# Mutating an antibody against HsaB

The target is HsaB, the reductase subunit of a flavin-dependent monooxygenase from Actinomycetes.

Target sequence: MTATAAIDAARFRAVLGHFCTGVAVVTGHDGTSPVGFACQSFAALSLDPPLVLFCPAKTSGSWPVIERSGSFAVNVLSEEQQELSAVFGARGVDKFATVDWYAGPSGSPVLRGALTWLDCDVETVHEAGDHYVVIGRVRALGAESPDHGSPLLFYRGRYAATRPRTEVERLFSWPRPDDWL

Starting antibody Fv, with each chain numbered sequentially: VH: QVQLQESGPGLVKPSETLSLTCTVSGGSLSEEDTYWGWIRQPPGKGLEWIGSIFFGAYINYNPSLKSRVTISVDTSKNQFSLKMNSMTAADTAVYYCARDYQLRSKGKGSNSYNAFDYWGQGTLVTVSS VL: QSALTQPPSVSGAPGQRVAISCTGSSANIGLGLTVHWYQQLPRTAPKLLIYGNKFRPSGVPDRFSGSQSGTSASLVITGLQPEDEADYFCQSYLFRTKLYVFGTGTKVTVL

Predicted starting complex, target first:
């Protein structure tokens, strides 16, 4: 009969931080101004139809704009874009003041220098605690990244990067499990 | 420096299909930040957007025309094409192709505005019985 | 069929000022109106004159200016010249429907 203690938020983040993620910037536009925020909750969801998801906080200043427009872009960041990620994670700043971007097919900003991007329609929104789960239908994709690009990673509360493969590692690859995307 | 040129028949019979091609020079249809569009203008009337292609592959259509319009691209020839089925007298118009280019207000990081900055000379298509 | 609405015509003597309005509905425009302006000389293709409400492309004289307030935009020609006699169209992009919309057009006559 141990009373179940509430899970401490700091411990929750520390344990979950062992699951390394990429870093994305989700962007939108309302016809007047661009918006965006840094996001680690991005995931591929479905091949047919092509679906992705991300989880904005209910307190997000950018999500209401994206919800009204019905469209967004996902910008997958490179390892050289750590400062850009920090800008899009900050509050109370003009996030687009120093950012080079162009409009994607929906009008949502595509950030130059990103490894790649997706342009999406908002398909479904679910409430889930203090966040939403947003399902997006992918309408357009950026080019595949050339060999020179490496991802920006987030691991245990810090930005991280991949390392160069050794000669042995380049010669061998592990098979992709059949039930992965 | 970018130039666009429409080509195709000037006369189409009612109920038949219009087929036009736009040849682009001085630029590339595969540029990741540029759209390429078809716009028409009935004689003495206003402009109507038909559809645009992005990144050599992604196409948006005017919903009012979508059921009978197809835009396609041939990136190896740097050309994009318009097909419009079931032509009627109301479709008589000058047909333009145009570049929808990203223009900036000041430096990078400011708003970006997509506007039609280069147009072809236009080709008159008459639908007559 | 809520298009961008313009007056059918305006006129002025050489040297005068003329203004052309472009009005959308809040239902179609949303929170604000961003327009581009095109000049179409007789029997020619349209030419971009103003973008983003007020910015001039290279080569457009500064006697052409634009502004926006609410659901309405305006193109102003000062120092009107005979070569300004043309049709003028506004154009916007509706983000929710992904639709490019042209205004109804205005003929400028130089008296």
């Amino acid at each position: 009969m141990t009373a179940t203690a509430a899970i401490d938020a700091a411990r929750f983040r520390a344990v979950l931080g062992h699951f390394c993620t990429g870093v994305a910037v989700v962007t939108g536009h309302d016809g007047t101004s661009p918006v965006g925020f840094a996001c680690q909750s991005f995931a591929a969801l479905s091949l047919d139809p092509p679906l992705v998801l991300f989880c904005p906080a209910k307190t997000s200043g950018s999500w209401p704009v994206i919800e009204r427009s019905g469209s967004f872009a996902v910008n997958v960041l490179s390892e050289e874009q750590q400062e850009l990620s920090a800008v899009f994670g900050a509050r109370g700043v003009d996030k687009f003041a120093t950012v080079d971007w162009y409009a994607g097919p929906s009008g949502s900003p595509v950030l130059r220098g990103a490894l790649t991007w997706l342009d999406c329609d908002v398909e479904t929104v679910h409430e889930a605690g203090d966040h939403y789960v947003v399902i997006g239908r992918v309408r357009a994709l950026g080019a595949e990244s050339p060999d020179h690009g490496s991802p920006l990673l987030f691991y245990r509360g810090r930005y991280a990067a991949t390392r160069p493969r050794t000669e042995v590692e380049r010669l061998f690859s592990w098979p992709r499990p059949d039930d992965w995307l | 420096q970018v130039q666009l040129q429409e080509s195709g028949p000037g006369l189409v019979k009612p109920s038949e299909t219009l087929s036009l091609t736009c040849t682009v020079s001085g630029g590339s249809l595969s540029e990741e930040d540029t759209y390429w569009g078809w716009i028409r203008q009935p004689p003495g009337k206003g402009l109507e957007w038909i559809g645009s292609i992005f990144f050599g592959a992604y196409i948006n259509y005017n919903p009012s025309l979508k059921s009978r319009v197809t835009i396609s691209v041939d990136t190896s020839k740097n050309q994009f094409s318009l097909k419009m089925n079931s032509m009627t007298a109301a479709d008589t118009a000058v047909y333009y192709c145009a570049r929808d280019y990203q223009l900036r207000s000041k430096g990078k990081g400011s708003n970006s505005y997509n506007a039609f900055d280069y147009w072809g000379q236009g080709t008159l298509v008459t639908v007559s019985s | 069929q809520s298009a961008l609405t313009q007056p059918p015509s305006v006129s002025g003597a050489p040297g005068q000022r003329v203004a052309i309005s472009c009005t959308g509905s809040s239902a179609n425009i949303g929170l604000g109106l961003t327009v581009h302006w095109y000049q179409q000389l007789p029997r020619t293709a349209p030419k971009l004159l103003i973008y983003g409400n007020k910015f001039r492309p290279s080569g457009v004289p500064d006697r052409f200016s634009g502004s926006q307030s609410g659901t309405s935009a305006s193109l102003v020609i000062t120092g009107l010249q005979p070569e300004d006699e043309a049709d003028y169209f506004c154009q916007s992009y509706l983000f929710r429907t992904k639709l490019y919309v042209f205004g109804t057009g205005t003929k400028v006559t130089v008296l």

All structures and effects on binding described here are computed rather than measured, and reflect how a structure prediction model judges the interface.

## Design 1

Q: What does heavy D33Y do in CDR-H1?

A: It is predicted to be very harmful. Heavy Asp33 lies against target Tyr102 and forms a salt bridge with target Arg112. With tyrosine there, the antibody cannot be placed reliably, possibly because a bulky neutral ring cannot supply the charge that pairs with the arginine.

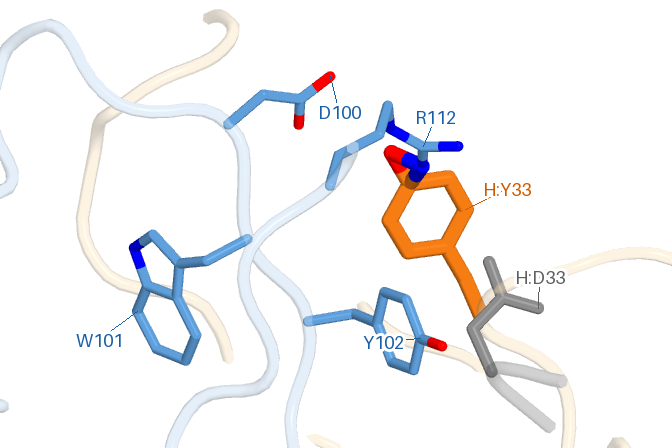
Heavy D33Y near target Tyr102 and Arg112, with the old side chain in gray, the new one in orange and target residues in blue. Dashes in these pictures mark polar contacts in a single prediction; the description keeps to bonds found in a majority of the models.

## Design 2

Q: How does heavy R104S fare in CDR-H3?

A: This mutation is predicted to be severely damaging. Heavy Arg104 makes a salt bridge with target Asp100 and a hydrogen bond to the backbone of target Trp101, although it sits near the like-charged target Arg112. The mutant's pose is uncertain, but losing those bonds probably outweighs any relief from repulsion.

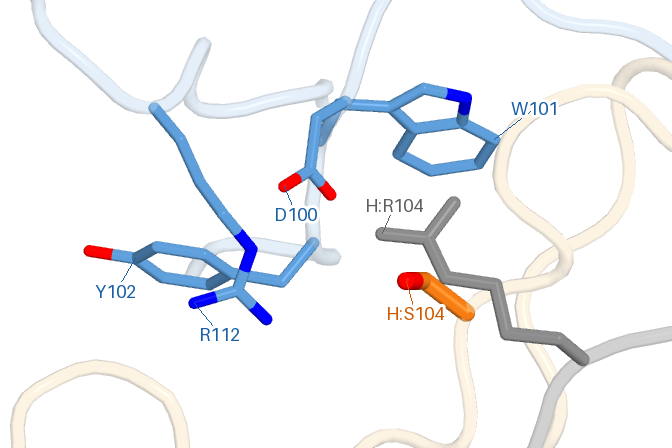
Heavy R104S with target Asp100, Trp101 and Arg112.

## Design 3

Q: What happens when heavy N60D and heavy G109S are combined?

A: The pair is predicted to be highly harmful. Heavy Asn60 in CDR-H2 only grazes target Pro105, while heavy Gly109 in CDR-H3 shares a backbone hydrogen bond with target Val99. Serine might disturb a loop shape that glycine allows, or the new charge might fit poorly. No dependable structure emerges, and either mutation could be responsible.

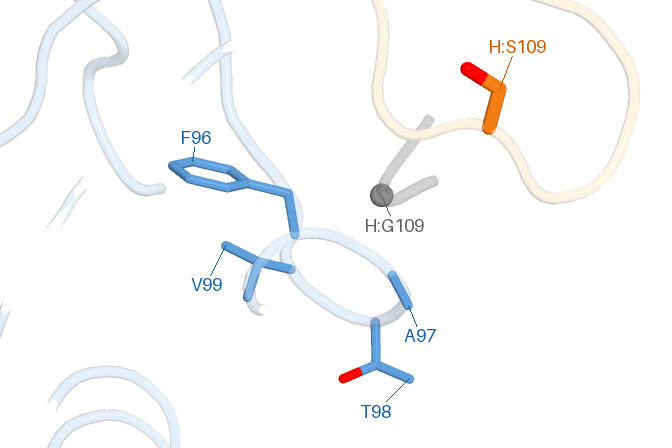
Heavy G109S, overlaid on the earlier design's pose, with target Phe96 through Val99.

## Design 4

Q: What is the effect of heavy F55L with light R96E?

A: Together they are predicted to be very damaging. Heavy Phe55 in CDR-H2 rests on target Ala143, and light Arg96 in CDR-L3 brushes target Arg68 and Ser69. One mutation removes a ring and the other reverses a charge, but these modest contacts do not explain so large a setback, and the new ones cannot be assigned.

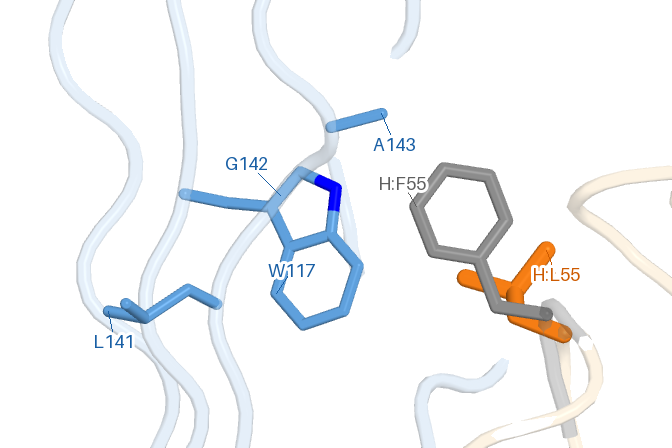
Heavy F55L with target Trp117, Leu141 and Ala143.

## Design 5

Q: How does the antibody respond to heavy R104H plus light F95I?

A: The combination is predicted to be strongly harmful. Histidine is shorter than arginine and mostly neutral, so it is unlikely to keep the salt bridge to target Asp100. Isoleucine lacks the flat ring that light Phe95, in CDR-L3, lays against target His29, Gly31 and Gly107. Either loss could matter, and the mutant complex is too uncertain to tell.

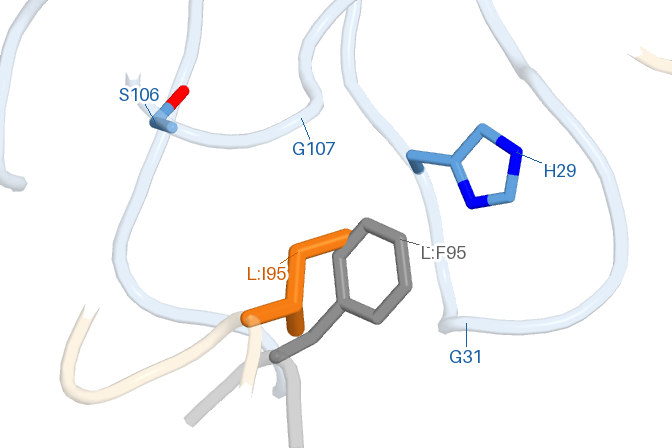
Light F95I with target His29, Gly31 and Gly107.

## Design 6

Q: What comes of heavy K108S and heavy S110K, which shift a lysine along CDR-H3?

A: The shift is predicted to be damaging. Heavy Lys108 lies against the oppositely charged target Asp100, and the backbone of heavy Ser110 hydrogen-bonds to target Trp101. Moving the charge away from the aspartate may be costly, though there is no trustworthy pose and the mutations are not separated.

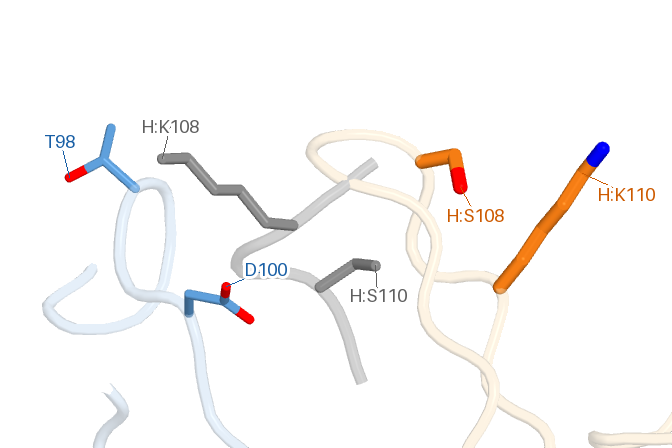
Heavy S110K and K108S, superimposed on the earlier design's pose, with target Thr98 and Asp100.

## Design 7

Q: What does light Y93N do in CDR-L3?

A: It is predicted to be harmful. Light Tyr93 makes only glancing contact with target Pro105 and Ser106, and the placement of the asparagine is unclear. The ring may help support the surrounding loops, a role that its target contacts would not reveal.

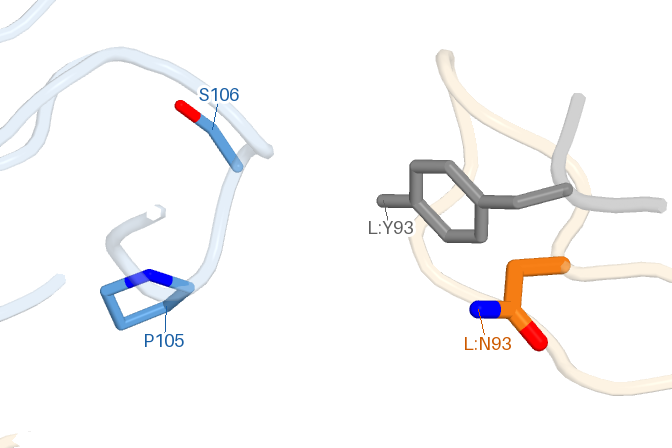
Light Y93N with target Pro105 and Ser106.

## Design 8

Q: How does light F95H fare?

A: Histidine here is predicted to be very damaging, and it leaves the binding mode unresolved. Light Phe95 covers target His29, Gly31 and Gly107. Glycines expose flat stretches of backbone, which a smaller, more polar ring plausibly covers less well.

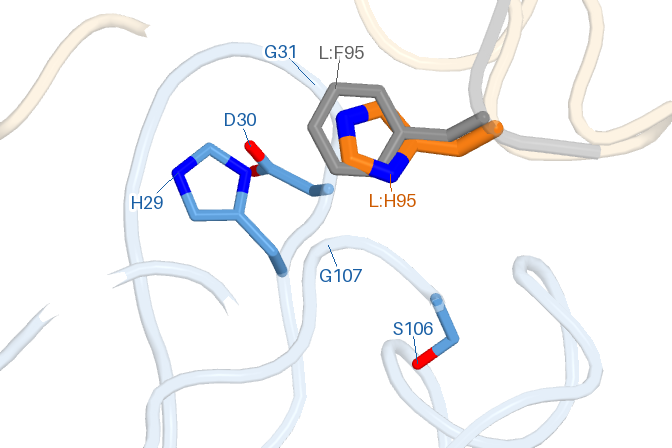
Light F95H with target His29, Gly31 and Gly107.

## Design 9

Q: What follows from heavy Y35N together with light Y93Q?

A: This design is predicted to be harmful, so the starting antibody remains the best design so far. Heavy Tyr35 in CDR-H1 hydrogen-bonds to the backbone of target Gly104 and leans on target Pro105, which light Tyr93 also skims. The new contacts are uncertain, but aromatic rings suit proline, and trading them for amides may loosen that packing.

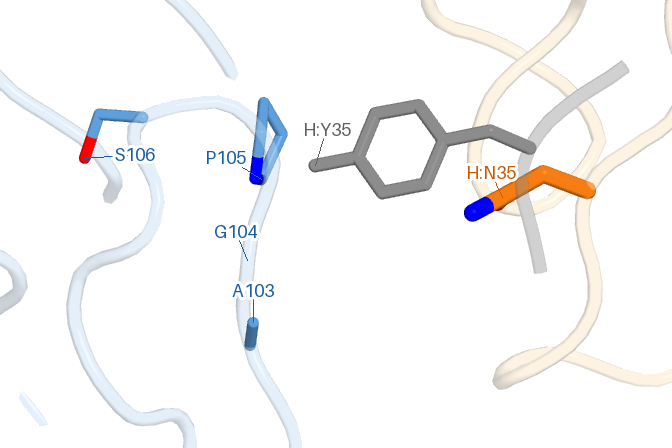
Heavy Y35N with target Gly104 and Pro105.

## Design 10

Q: What happens with heavy S110K and light F95Y?

A: The pair is predicted to be helpful, and this becomes the best design so far. Light Tyr95 keeps the packing against target His29, Gly31 and Gly107 and adds a hydrogen bond to that histidine. Heavy Lys110 gives up the serine's backbone bond to target Trp101 and only brushes target Phe96, Ala97 and Trp101. The bond between heavy Gly109 and target Val99 also disappears.

Keeping a six-membered ring while adding a hydroxyl is a plausible benefit, but neither mutation is tested alone.

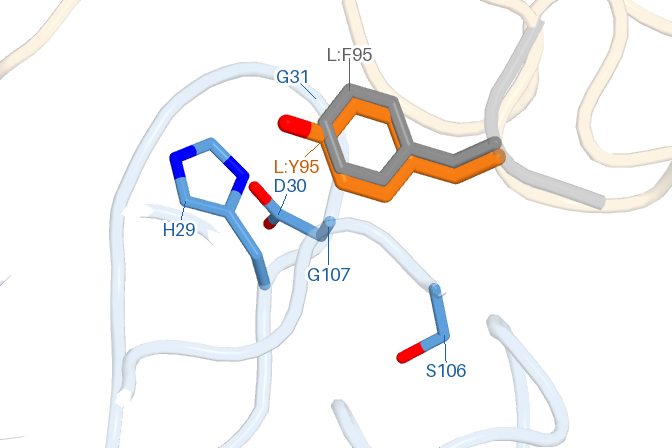
Light F95Y with target His29, Gly31 and Gly107.

## Design 11

Q: What is the effect of heavy F54W with light T34S?

A: They are predicted to be severely damaging and are not kept. Heavy Phe54 in CDR-H2 nestles against target Pro105 and Trp117, and light Thr34 in CDR-L1 hydrogen-bonds to the backbone of target Gly31. Tryptophan may be too large, or serine may hold the bond less steadily. Without a credible pose, both remain guesses.

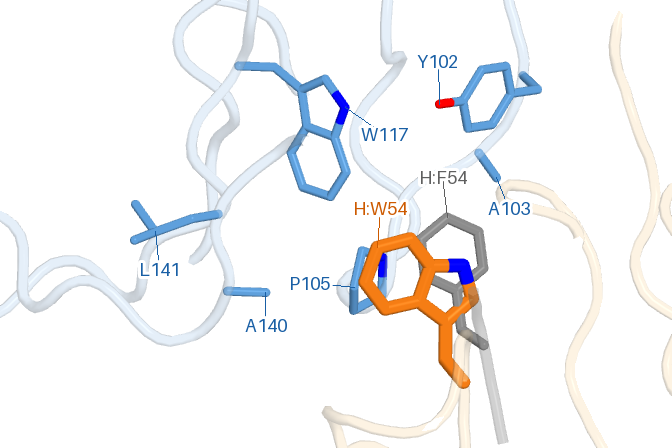
Heavy F54W with target Tyr102, Pro105 and Trp117.

## Design 12

Q: What does light G32D do in CDR-L1?

A: It is predicted to be tolerated, with no clear gain, and is not carried forward. Glycine and aspartate alike just reach target Thr32. Elsewhere, light Tyr95 gains packing against target Asp30 but loses its hydrogen bond to target His29, and heavy Asn60 loses one to target Arg139. These shifts may cancel, or those bonds may contribute little.

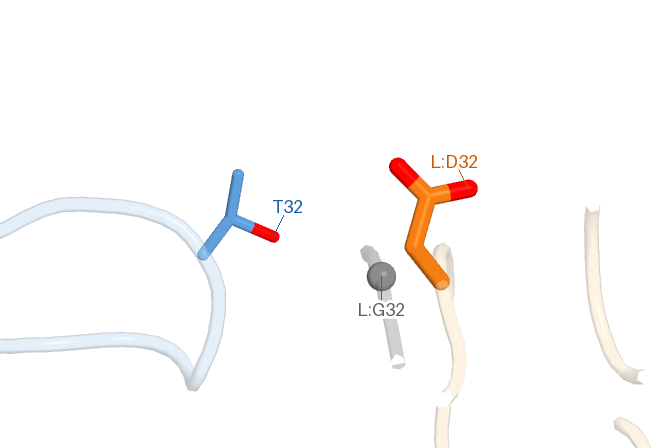
Light G32D with target Thr32.

## Design 13

Q: How does heavy E32Y fare in CDR-H1?

A: The mutation is predicted to be very harmful and is dropped. Heavy Glu32 lies against target Tyr102, whereas the mutant cannot be positioned with confidence. The parallel with heavy D33Y suggests that this area, near target Arg112, suits acidic side chains better than large neutral rings.

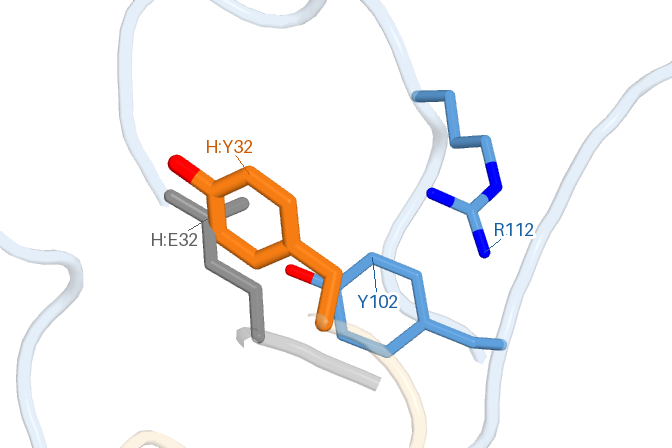
Heavy E32Y with target Tyr102 and Arg112.

## Design 14

Q: What comes of pairing heavy Y35F with heavy Q102N?

A: This pairing is predicted to be highly advantageous, and both mutations join the best design so far. Heavy Phe35 loses the hydrogen bond to target Gly104 but packs against that residue and target Pro105. In CDR-H3, heavy Asn102 stays against target Tyr102 without glutamine's bonds to the backbone of target Trp101 and Ala103. Heavy Glu32 gains a hydrogen bond to target Tyr102, while heavy Arg104 loses its bond to target Trp101.

Slightly smaller side chains may let the surfaces fit better despite the lost bonds, though the credit cannot be divided. The earlier design with heavy Y35N hints that the ring is worth keeping.

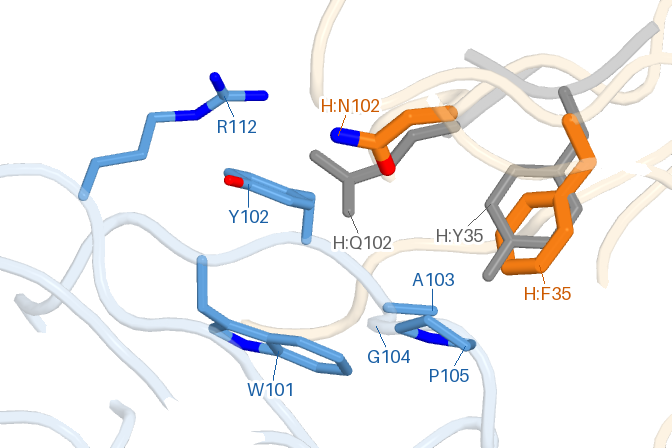
Heavy Y35F and Q102N with target Trp101 through Pro105.

## Design 15

Q: What does light G30D do in CDR-L1?

A: It is predicted to be helpful and is carried forward. Neither glycine nor aspartate makes lasting contact with the target here, so direct contacts do not explain the gain. Heavy Arg104 regains its bond to the backbone of target Trp101, heavy Lys110 settles against target Thr98, and heavy Phe35 loses its packing with target Gly104. An indirect effect through loop shape or charge is possible.

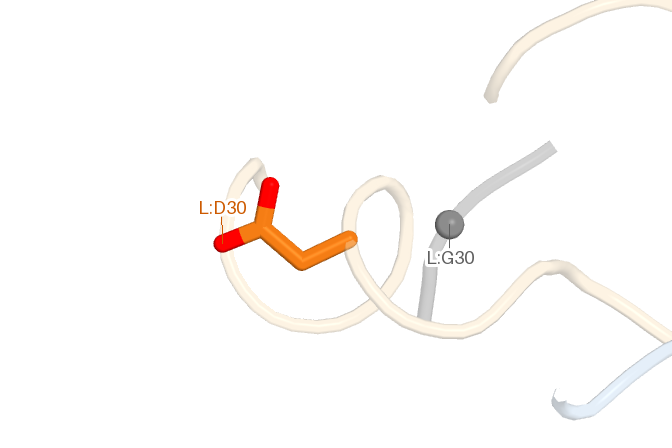
Light G30D, with no target residue near enough to be drawn.

## Design 16

Q: How does heavy F55Q fare in CDR-H2?

A: Glutamine is predicted to be advantageous, and it is kept. Where heavy Phe55 rests on target Ala143, heavy Gln55 only skims target Tyr102 and Trp117. Meanwhile, heavy Phe54 gains packing against target Tyr102, and heavy Glu32 forms a salt bridge with target Arg112. Heavy Arg104 loses its bond to target Trp101 again, and heavy Lys110 no longer lies against target Thr98.

A flexible polar side chain may give its neighbours room to settle. The ring appears dispensable, so the setback in design 4 may stem from leucine in particular or from light R96E.

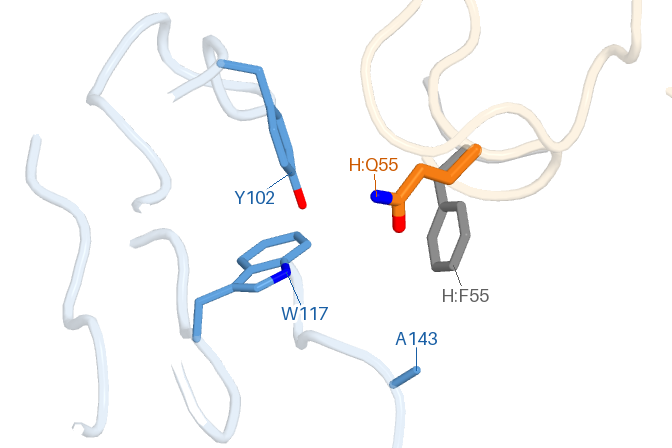
Heavy F55Q with target Tyr102, Trp117 and Ala143.

## The resulting antibody

Design 16 is the best overall, carrying heavy Y35F, F55Q, Q102N and S110K with light G30D and F95Y. Its interface is modelled with confidence and is predicted to be far better than that of the starting antibody.

Its sequence: VH: QVQLQESGPGLVKPSETLSLTCTVSGGSLSEEDTFWGWIRQPPGKGLEWIGSIFQGAYINYNPSLKSRVTISVDTSKNQFSLKMNSMTAADTAVYYCARDYNLRSKGKGKNSYNAFDYWGQGTLVTVSS VL: QSALTQPPSVSGAPGQRVAISCTGSSANIDLGLTVHWYQQLPRTAPKLLIYGNKFRPSGVPDRFSGSQSGTSASLVITGLQPEDEADYFCQSYLYRTKLYVFGTGTKVTVL

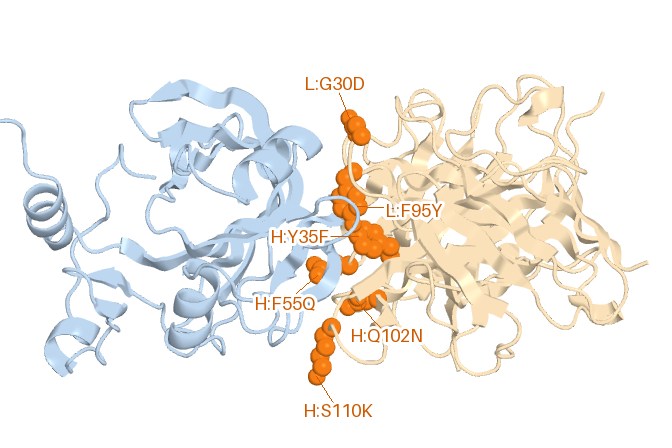
The whole final complex, with the target in pale blue, the antibody in pale orange and side chains that differ from the start as orange spheres.

## What HsaB wants from a binder

The predictions favor aromatic packing around the target stretch from Tyr102 to Gly107. Heavy Phe35 and Phe54 both meet target Pro105, with the latter also reaching target Tyr102 and Trp117. Light Tyr93 contacts target Ser106, and light Tyr95 covers target His29, Gly31 and Gly107. A compact heavy Asn102 against target Tyr102 is favored in combination with heavy Phe35.

They also favor matched charges, with heavy Glu32 and Asp33 facing target Arg112 and heavy Arg104 facing target Asp100. Further hydrogen bonds link heavy Tyr58 to target Leu141, light Thr34 to target Gly31, light Arg96 to target Arg68 and light Lys98 to target Ser71, though their individual worth is untested. At the margins, polar heavy Gln55 and acidic light Asp30 are predicted to be helpful with little or no direct contact.

The predictions argue against replacing the CDR-H1 acids with tyrosine, removing the charge of heavy Arg104, or putting smaller polar residues at light positions 93 and 95. Enlarging heavy Phe54 and removing the ring at heavy position 35 also look unfavorable, although that evidence comes only from paired mutations.